Tuning an antibody Fv against Alistipes cytosine deaminase

The target was cytosine deaminase from Alistipes: MSVSSPMNSSAQPCRRIASNRLWTPRGIVRDPLVEVAEGGRILSVRSCGEPDRLPATEFYAGLLVPGFPSDCRAVFERLRAASASLSEQLPGLVRSDGVLVVISGLDYDTLRLTAQSRIRRL

The starting Fv, numbered sequentially along each chain: VH: QVQLVQSGAEVKKPGSSVKVSCKASGGSLINHELSWVRQAPGQGLEYLGWIIIGSGKTKYNEKFKGRVTITADKSTSTAYMELSSLRSEDTAVYYCARLPDLIEDPYDDFDYWGQGTMVTVSS VL: DVVMTQSPLSLPVTLGQPASISCRSSQSLDAYGFVGLLYWFQQRPGQSPRRLIYKVSNRDSGVPDRFSGSGSGTDFTLKISRVEAEDVGVYYCMQALEFPDTFGQGTKLEIK

All structures and binding effects described here were computed, not measured.

Round 1 tried light-chain F99->W in CDR-L3, and predicted binding stayed about the same. Phenylalanine only grazed target R26, and the larger tryptophan did no more. Elsewhere, heavy-chain E104 lost its packing against target S44. The starting design remained the parent sequence, the best so far and the base for the next round.

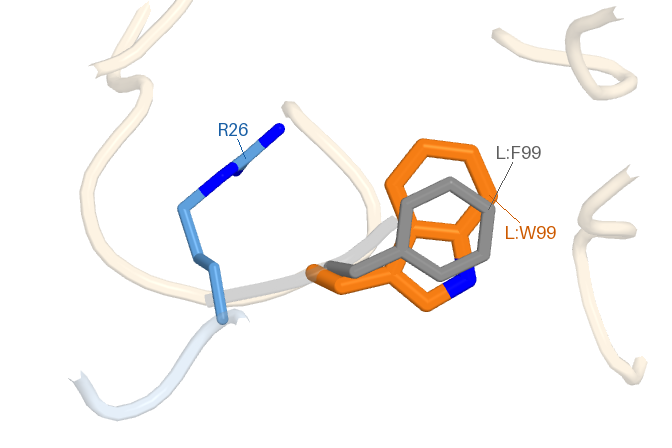
Light-chain F99->W beside target R26, with the old side chain in gray, the new one in orange and the target in blue. Throughout, dashed lines are the polar contacts of just the one model drawn; the description keeps to bonds found in a majority of the models.

Round 2 made the CDR-L2 replacement light-chain K55->T and brought a large predicted loss. The lysine had hydrogen-bonded to the backbone of target L43; with threonine, the Fv could not be placed reliably on the target. Threonine can form hydrogen bonds too, but was probably too short to reach. Lysine stayed.

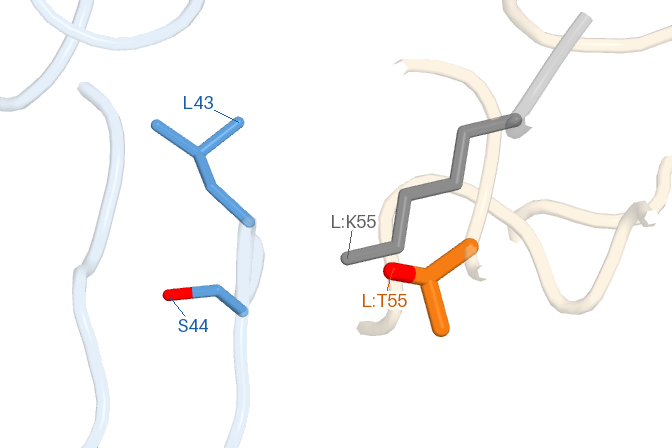
Light-chain K55->T with target L43 and S44.

Round 3 combined heavy-chain G54->S in CDR-H2 with heavy-chain Y107->E in CDR-H3, and the modelled interaction got stronger. Neither position touched the target consistently before or after, so the contacts did not explain the gain, and neither replacement could be credited alone. Both entered the parent sequence.

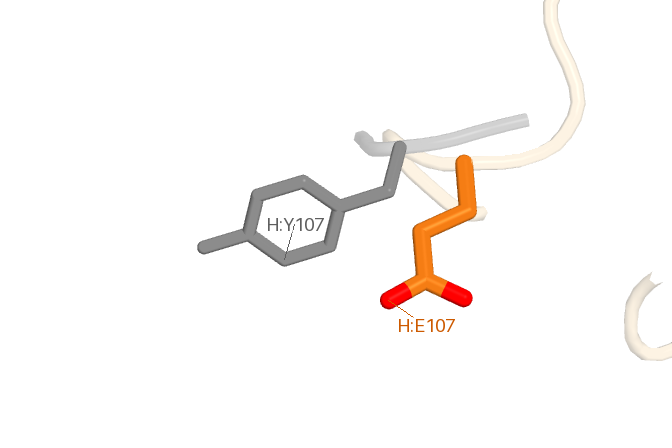
Heavy-chain Y107->E, with no target residue near enough to draw.

In round 4, heavy-chain L102->E in CDR-H3 made the modelled interaction much weaker. Leucine had rested against target T24, whereas the glutamate variant had no dependable binding geometry. A likely reason was that a nonpolar packing surface gave way to a charged group, which is costly to shield from water. The replacement was dropped.

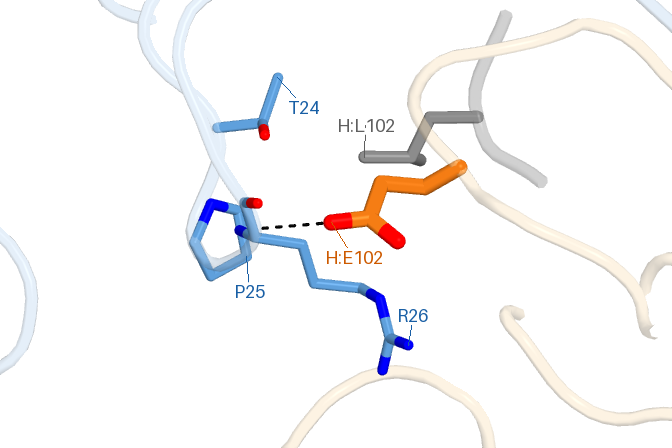
Heavy-chain L102->E with target T24, P25 and R26.

Round 5 tested heavy-chain E33->Y in CDR-H1, for a predicted loss. Glutamate had brushed target R26, while tyrosine found no lasting contact. The Fv shifted, and light-chain V35 lost its backbone hydrogen bond to target I42. Either the added bulk or the removal of a negative charge near the arginine may have been responsible. The parent sequence was unchanged.

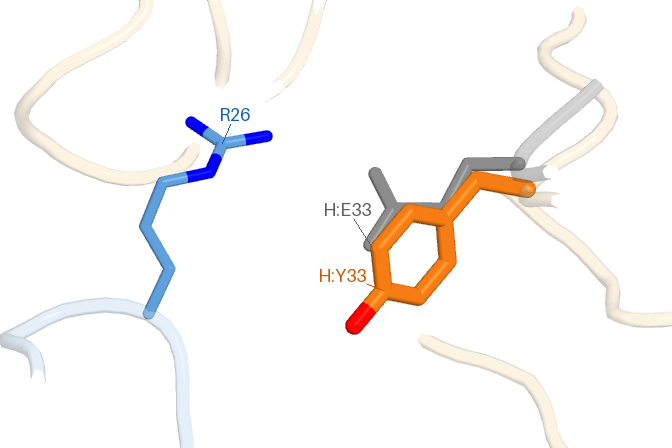
Heavy-chain E33->Y with target R26.

Light-chain F34->K in CDR-L1 followed in round 6, and the predicted loss was large. The phenylalanine had lain against target T24, I42 and P66, and no convincing complex emerged with lysine. This largely nonpolar patch presumably suited a broad ring better than a flexible, charged chain. Phenylalanine was retained.

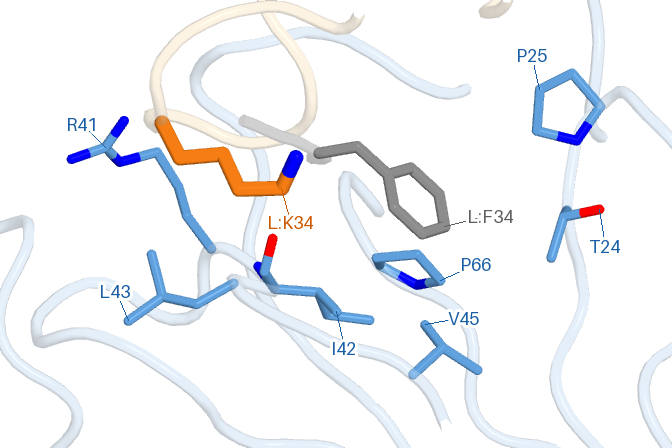
Light-chain F34->K laid onto the parent's pose, with target residues including T24, P25, I42 and P66.

Round 7 introduced light-chain A96->I in CDR-L3 and yielded a predicted gain. Both residues hydrogen-bonded to target R26 through their own backbone, and isoleucine added no contact. The backbone bond between light-chain V35 and target I42 even disappeared, so losing it did not always mean a worse design. The contacts left the gain unexplained, and isoleucine joined the parent sequence.

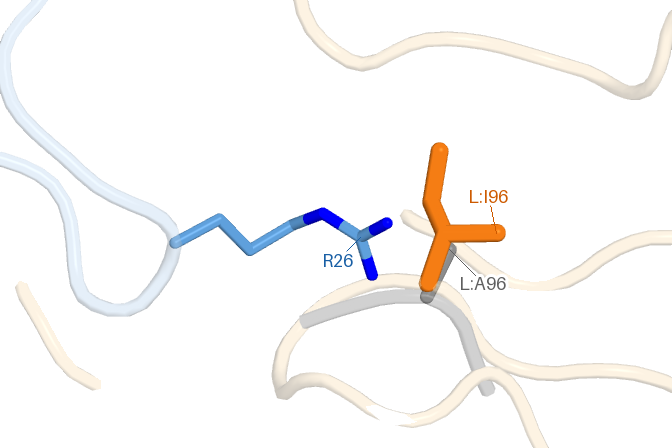
Light-chain A96->I with target R26.

With heavy-chain D101->E in CDR-H3, the modelled interaction got stronger in round 8. The replacement kept the negative charge and lengthened the side chain by a carbon, but neither residue engaged the target steadily. Across the interface, light-chain V35 regained its backbone hydrogen bond to target I42, perhaps reflecting an indirect effect on how the loops sat. Glutamate was carried forward.

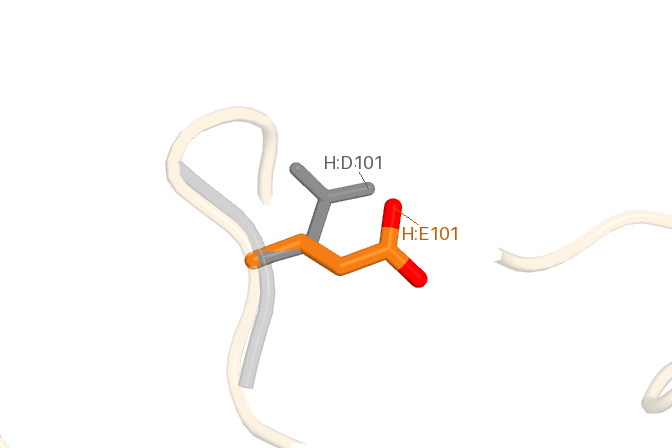
Heavy-chain D101->E, with no target residue close enough to show.

Round 9 paired light-chain G33->L in CDR-L1 with light-chain K55->L, giving a large predicted loss. Leucine at light-chain 33 preserved the backbone hydrogen bond to target I42 and added packing against target I42, P66, V99 and L100. Leucine at light-chain 55, unable to form a side-chain hydrogen bond, merely skimmed target L43. Heavy-chain L102 also lost a contact it had by then made with target V45, and light-chain F34 came away from target P25.

Given round 2, removing the lysine was a plausible cause, although the glycine replacement was never tested alone. The extra packing did not rescue the pair, and both were discarded.

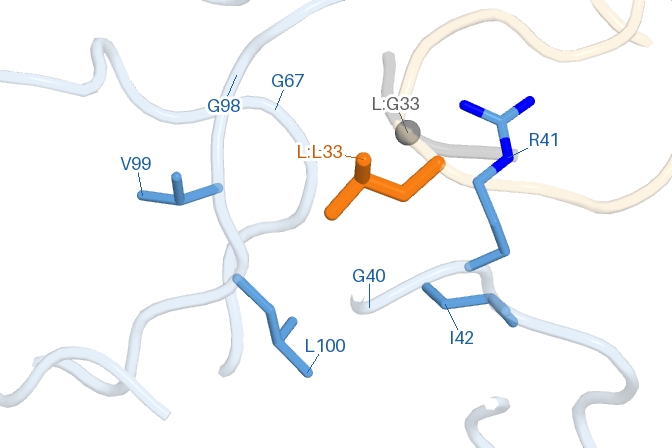
Light-chain G33->L with target residues including R41, I42, V99 and L100.

Round 10 changed neighbours in CDR-H3, heavy-chain I103->Y and E104->D, and the modelled interaction became far weaker. Isoleucine had packed against target V29 and R46; tyrosine kept R46 but traded V29 for S47. Aspartate held the backbone hydrogen bond to target V45 but lacked glutamate's contact with target S44. Heavy-chain L102 also parted from target V45, and light-chain K55 lost its bond to target L43. A bulkier residue beside a shorter one may have spoiled the loop's fit, but their effects could not be separated. Neither was kept.

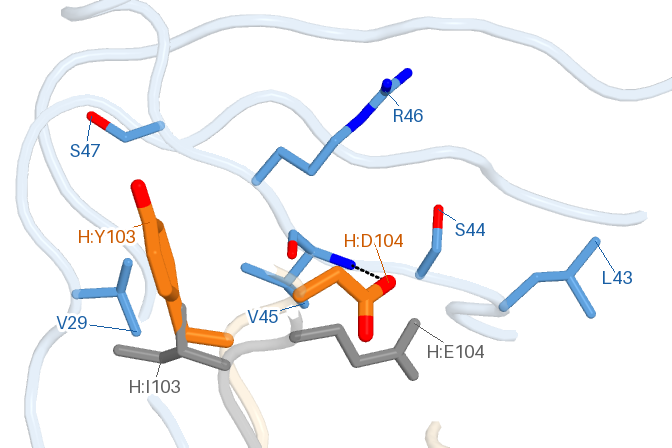
Heavy-chain I103->Y and E104->D with target V29 and the stretch from L43 to S47.

Round 11 tried light-chain F34->W together with light-chain K55->W, and a large predicted loss followed. In the parent, phenylalanine nestled against target T24, P25, I42 and P66, and lysine bonded to the backbone of target L43. The variant had no trustworthy placement. Since replacing the lysine had been damaging by itself, this did not show whether light-chain 34 could accept a larger ring. The parent sequence stood.

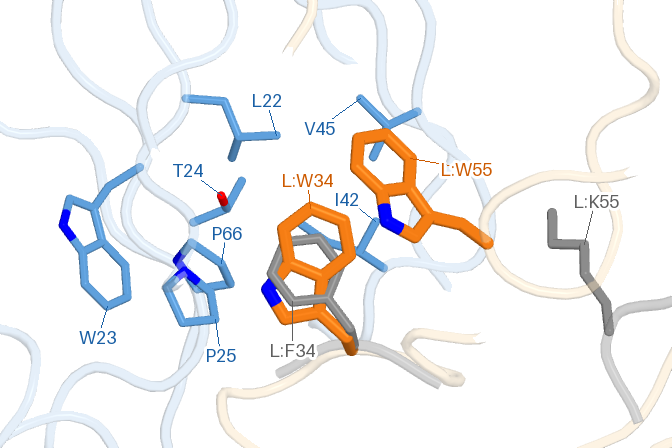
Light-chain F34->W and K55->W with target residues including T24, P25, I42 and P66.

In round 12, heavy-chain E104->L and light-chain K55->W left the modelled interaction much weaker. Glutamate had touched target S44 and bonded backbone to backbone with target V45, along the same strand that the lysine reached at L43. The variant's binding arrangement was too uncertain to interpret. Loss of the lysine was again a reasonable suspect, leaving the leucine's own effect unknown. Both were set aside.

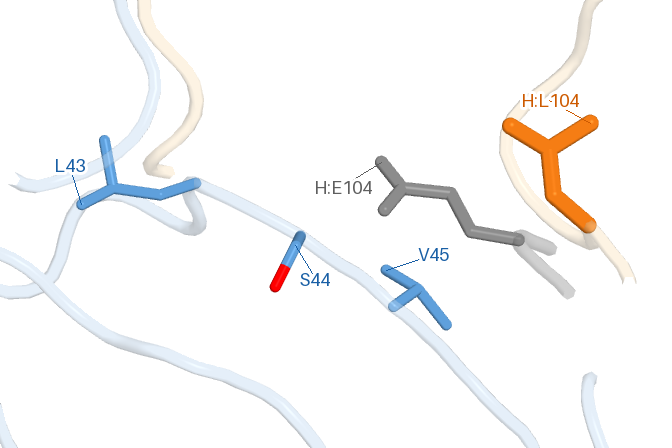
Heavy-chain E104->L laid onto the parent's pose, with target L43, S44 and V45.

Round 13 combined light-chain Y54->F in the framework with light-chain I96->D, and the result was a large predicted loss. Neither aromatic residue at light-chain 54 held a target contact. Aspartate kept the backbone hydrogen bond to target R26 and added a salt bridge to it, so the contacts did not account for the loss. Taking the new charge out of water might have cost more than the bridge repaid, or the tyrosine hydroxyl might have mattered within the Fv. Neither replacement was adopted.

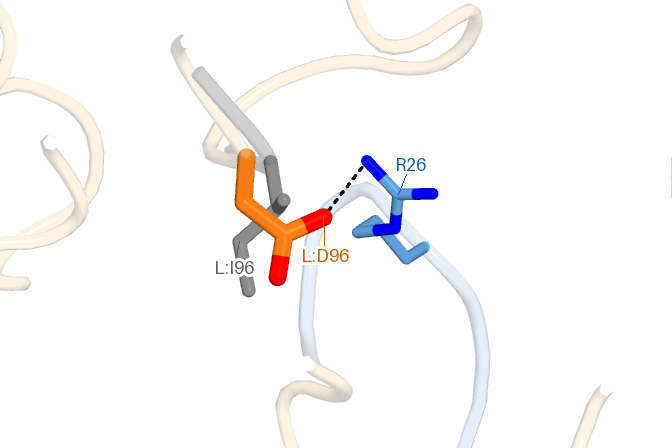
Light-chain I96->D with target R26.

Round 14 brought light-chain L37->F in CDR-L1 and light-chain E98->V in CDR-L3, and the modelled interaction grew stronger. Phenylalanine lightly touched target I42 and L43, where leucine had made no regular contact, while valine grazed target R26 as glutamate had. Light-chain F34 gained packing against target L22, as did light-chain framework S72 against target M7, though heavy-chain L102 lost target V45. The light chain may have settled more snugly, but the credit belonged to the pair, and both were kept.

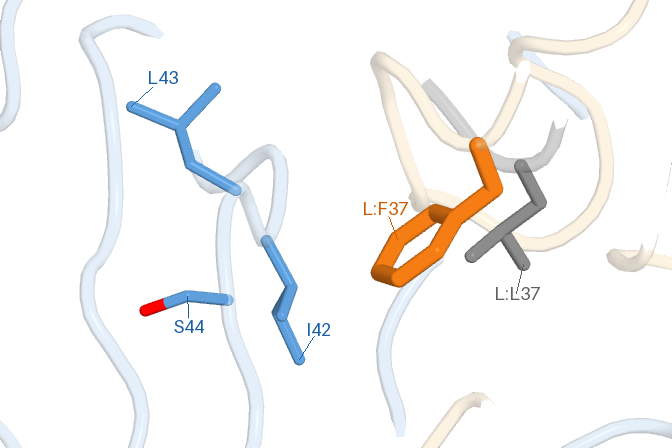
Light-chain L37->F with target I42, L43 and S44.

That design was the best overall, with a confidently modelled interface and a large predicted gain over the start. It carried heavy-chain G54->S, D101->E and Y107->E, plus light-chain L37->F, A96->I and E98->V.

Its sequence was: VH: QVQLVQSGAEVKKPGSSVKVSCKASGGSLINHELSWVRQAPGQGLEYLGWIIISSGKTKYNEKFKGRVTITADKSTSTAYMELSSLRSEDTAVYYCARLPELIEDPEDDFDYWGQGTMVTVSS VL: DVVMTQSPLSLPVTLGQPASISCRSSQSLDAYGFVGFLYWFQQRPGQSPRRLIYKVSNRDSGVPDRFSGSGSGTDFTLKISRVEAEDVGVYYCMQILVFPDTFGQGTKLEIK

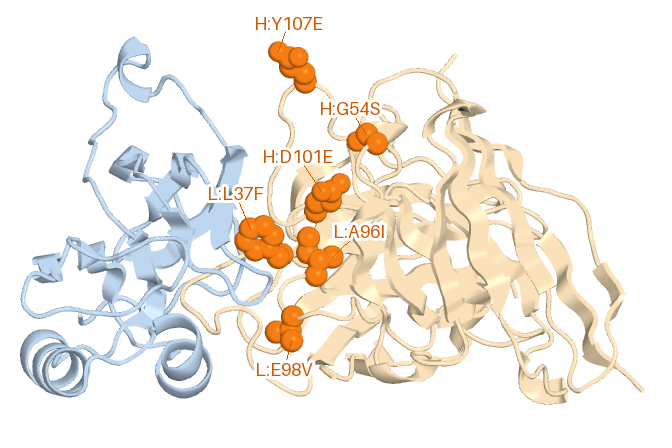
The whole final complex, with the target in pale blue, the Fv in pale orange and side chains that differ from the start as orange spheres.

For this target, the predictions favored preserving the central contacts and making changes around them. Single replacements gave the clearest support for a long hydrogen-bond donor, lysine, at light-chain 55 to reach the backbone of target L43; a nonpolar ring at light-chain 34 against target T24, P25, I42 and P66; and a hydrophobic side chain at heavy-chain 102 beside target T24 and R26.

The favored design also held the target strand from I42 to R46 through backbone hydrogen bonds from light-chain G33 and V35 and heavy-chain E104, with packing from heavy-chain I103 and P106. Light-chain Y32 covered target W23, P25 and V94. Target R26 met acidic light-chain D101 and the backbone of light-chain 96, where isoleucine was preferred to alanine.

The predictions argued against replacing light-chain K55, putting charge at light-chain 34 or heavy-chain 102, and placing tyrosine at heavy-chain 33. They also discouraged judging a design by added contacts alone: extra packing and a new salt bridge each appeared in variants with large predicted losses, while some predicted gains came from positions with no stable target contact.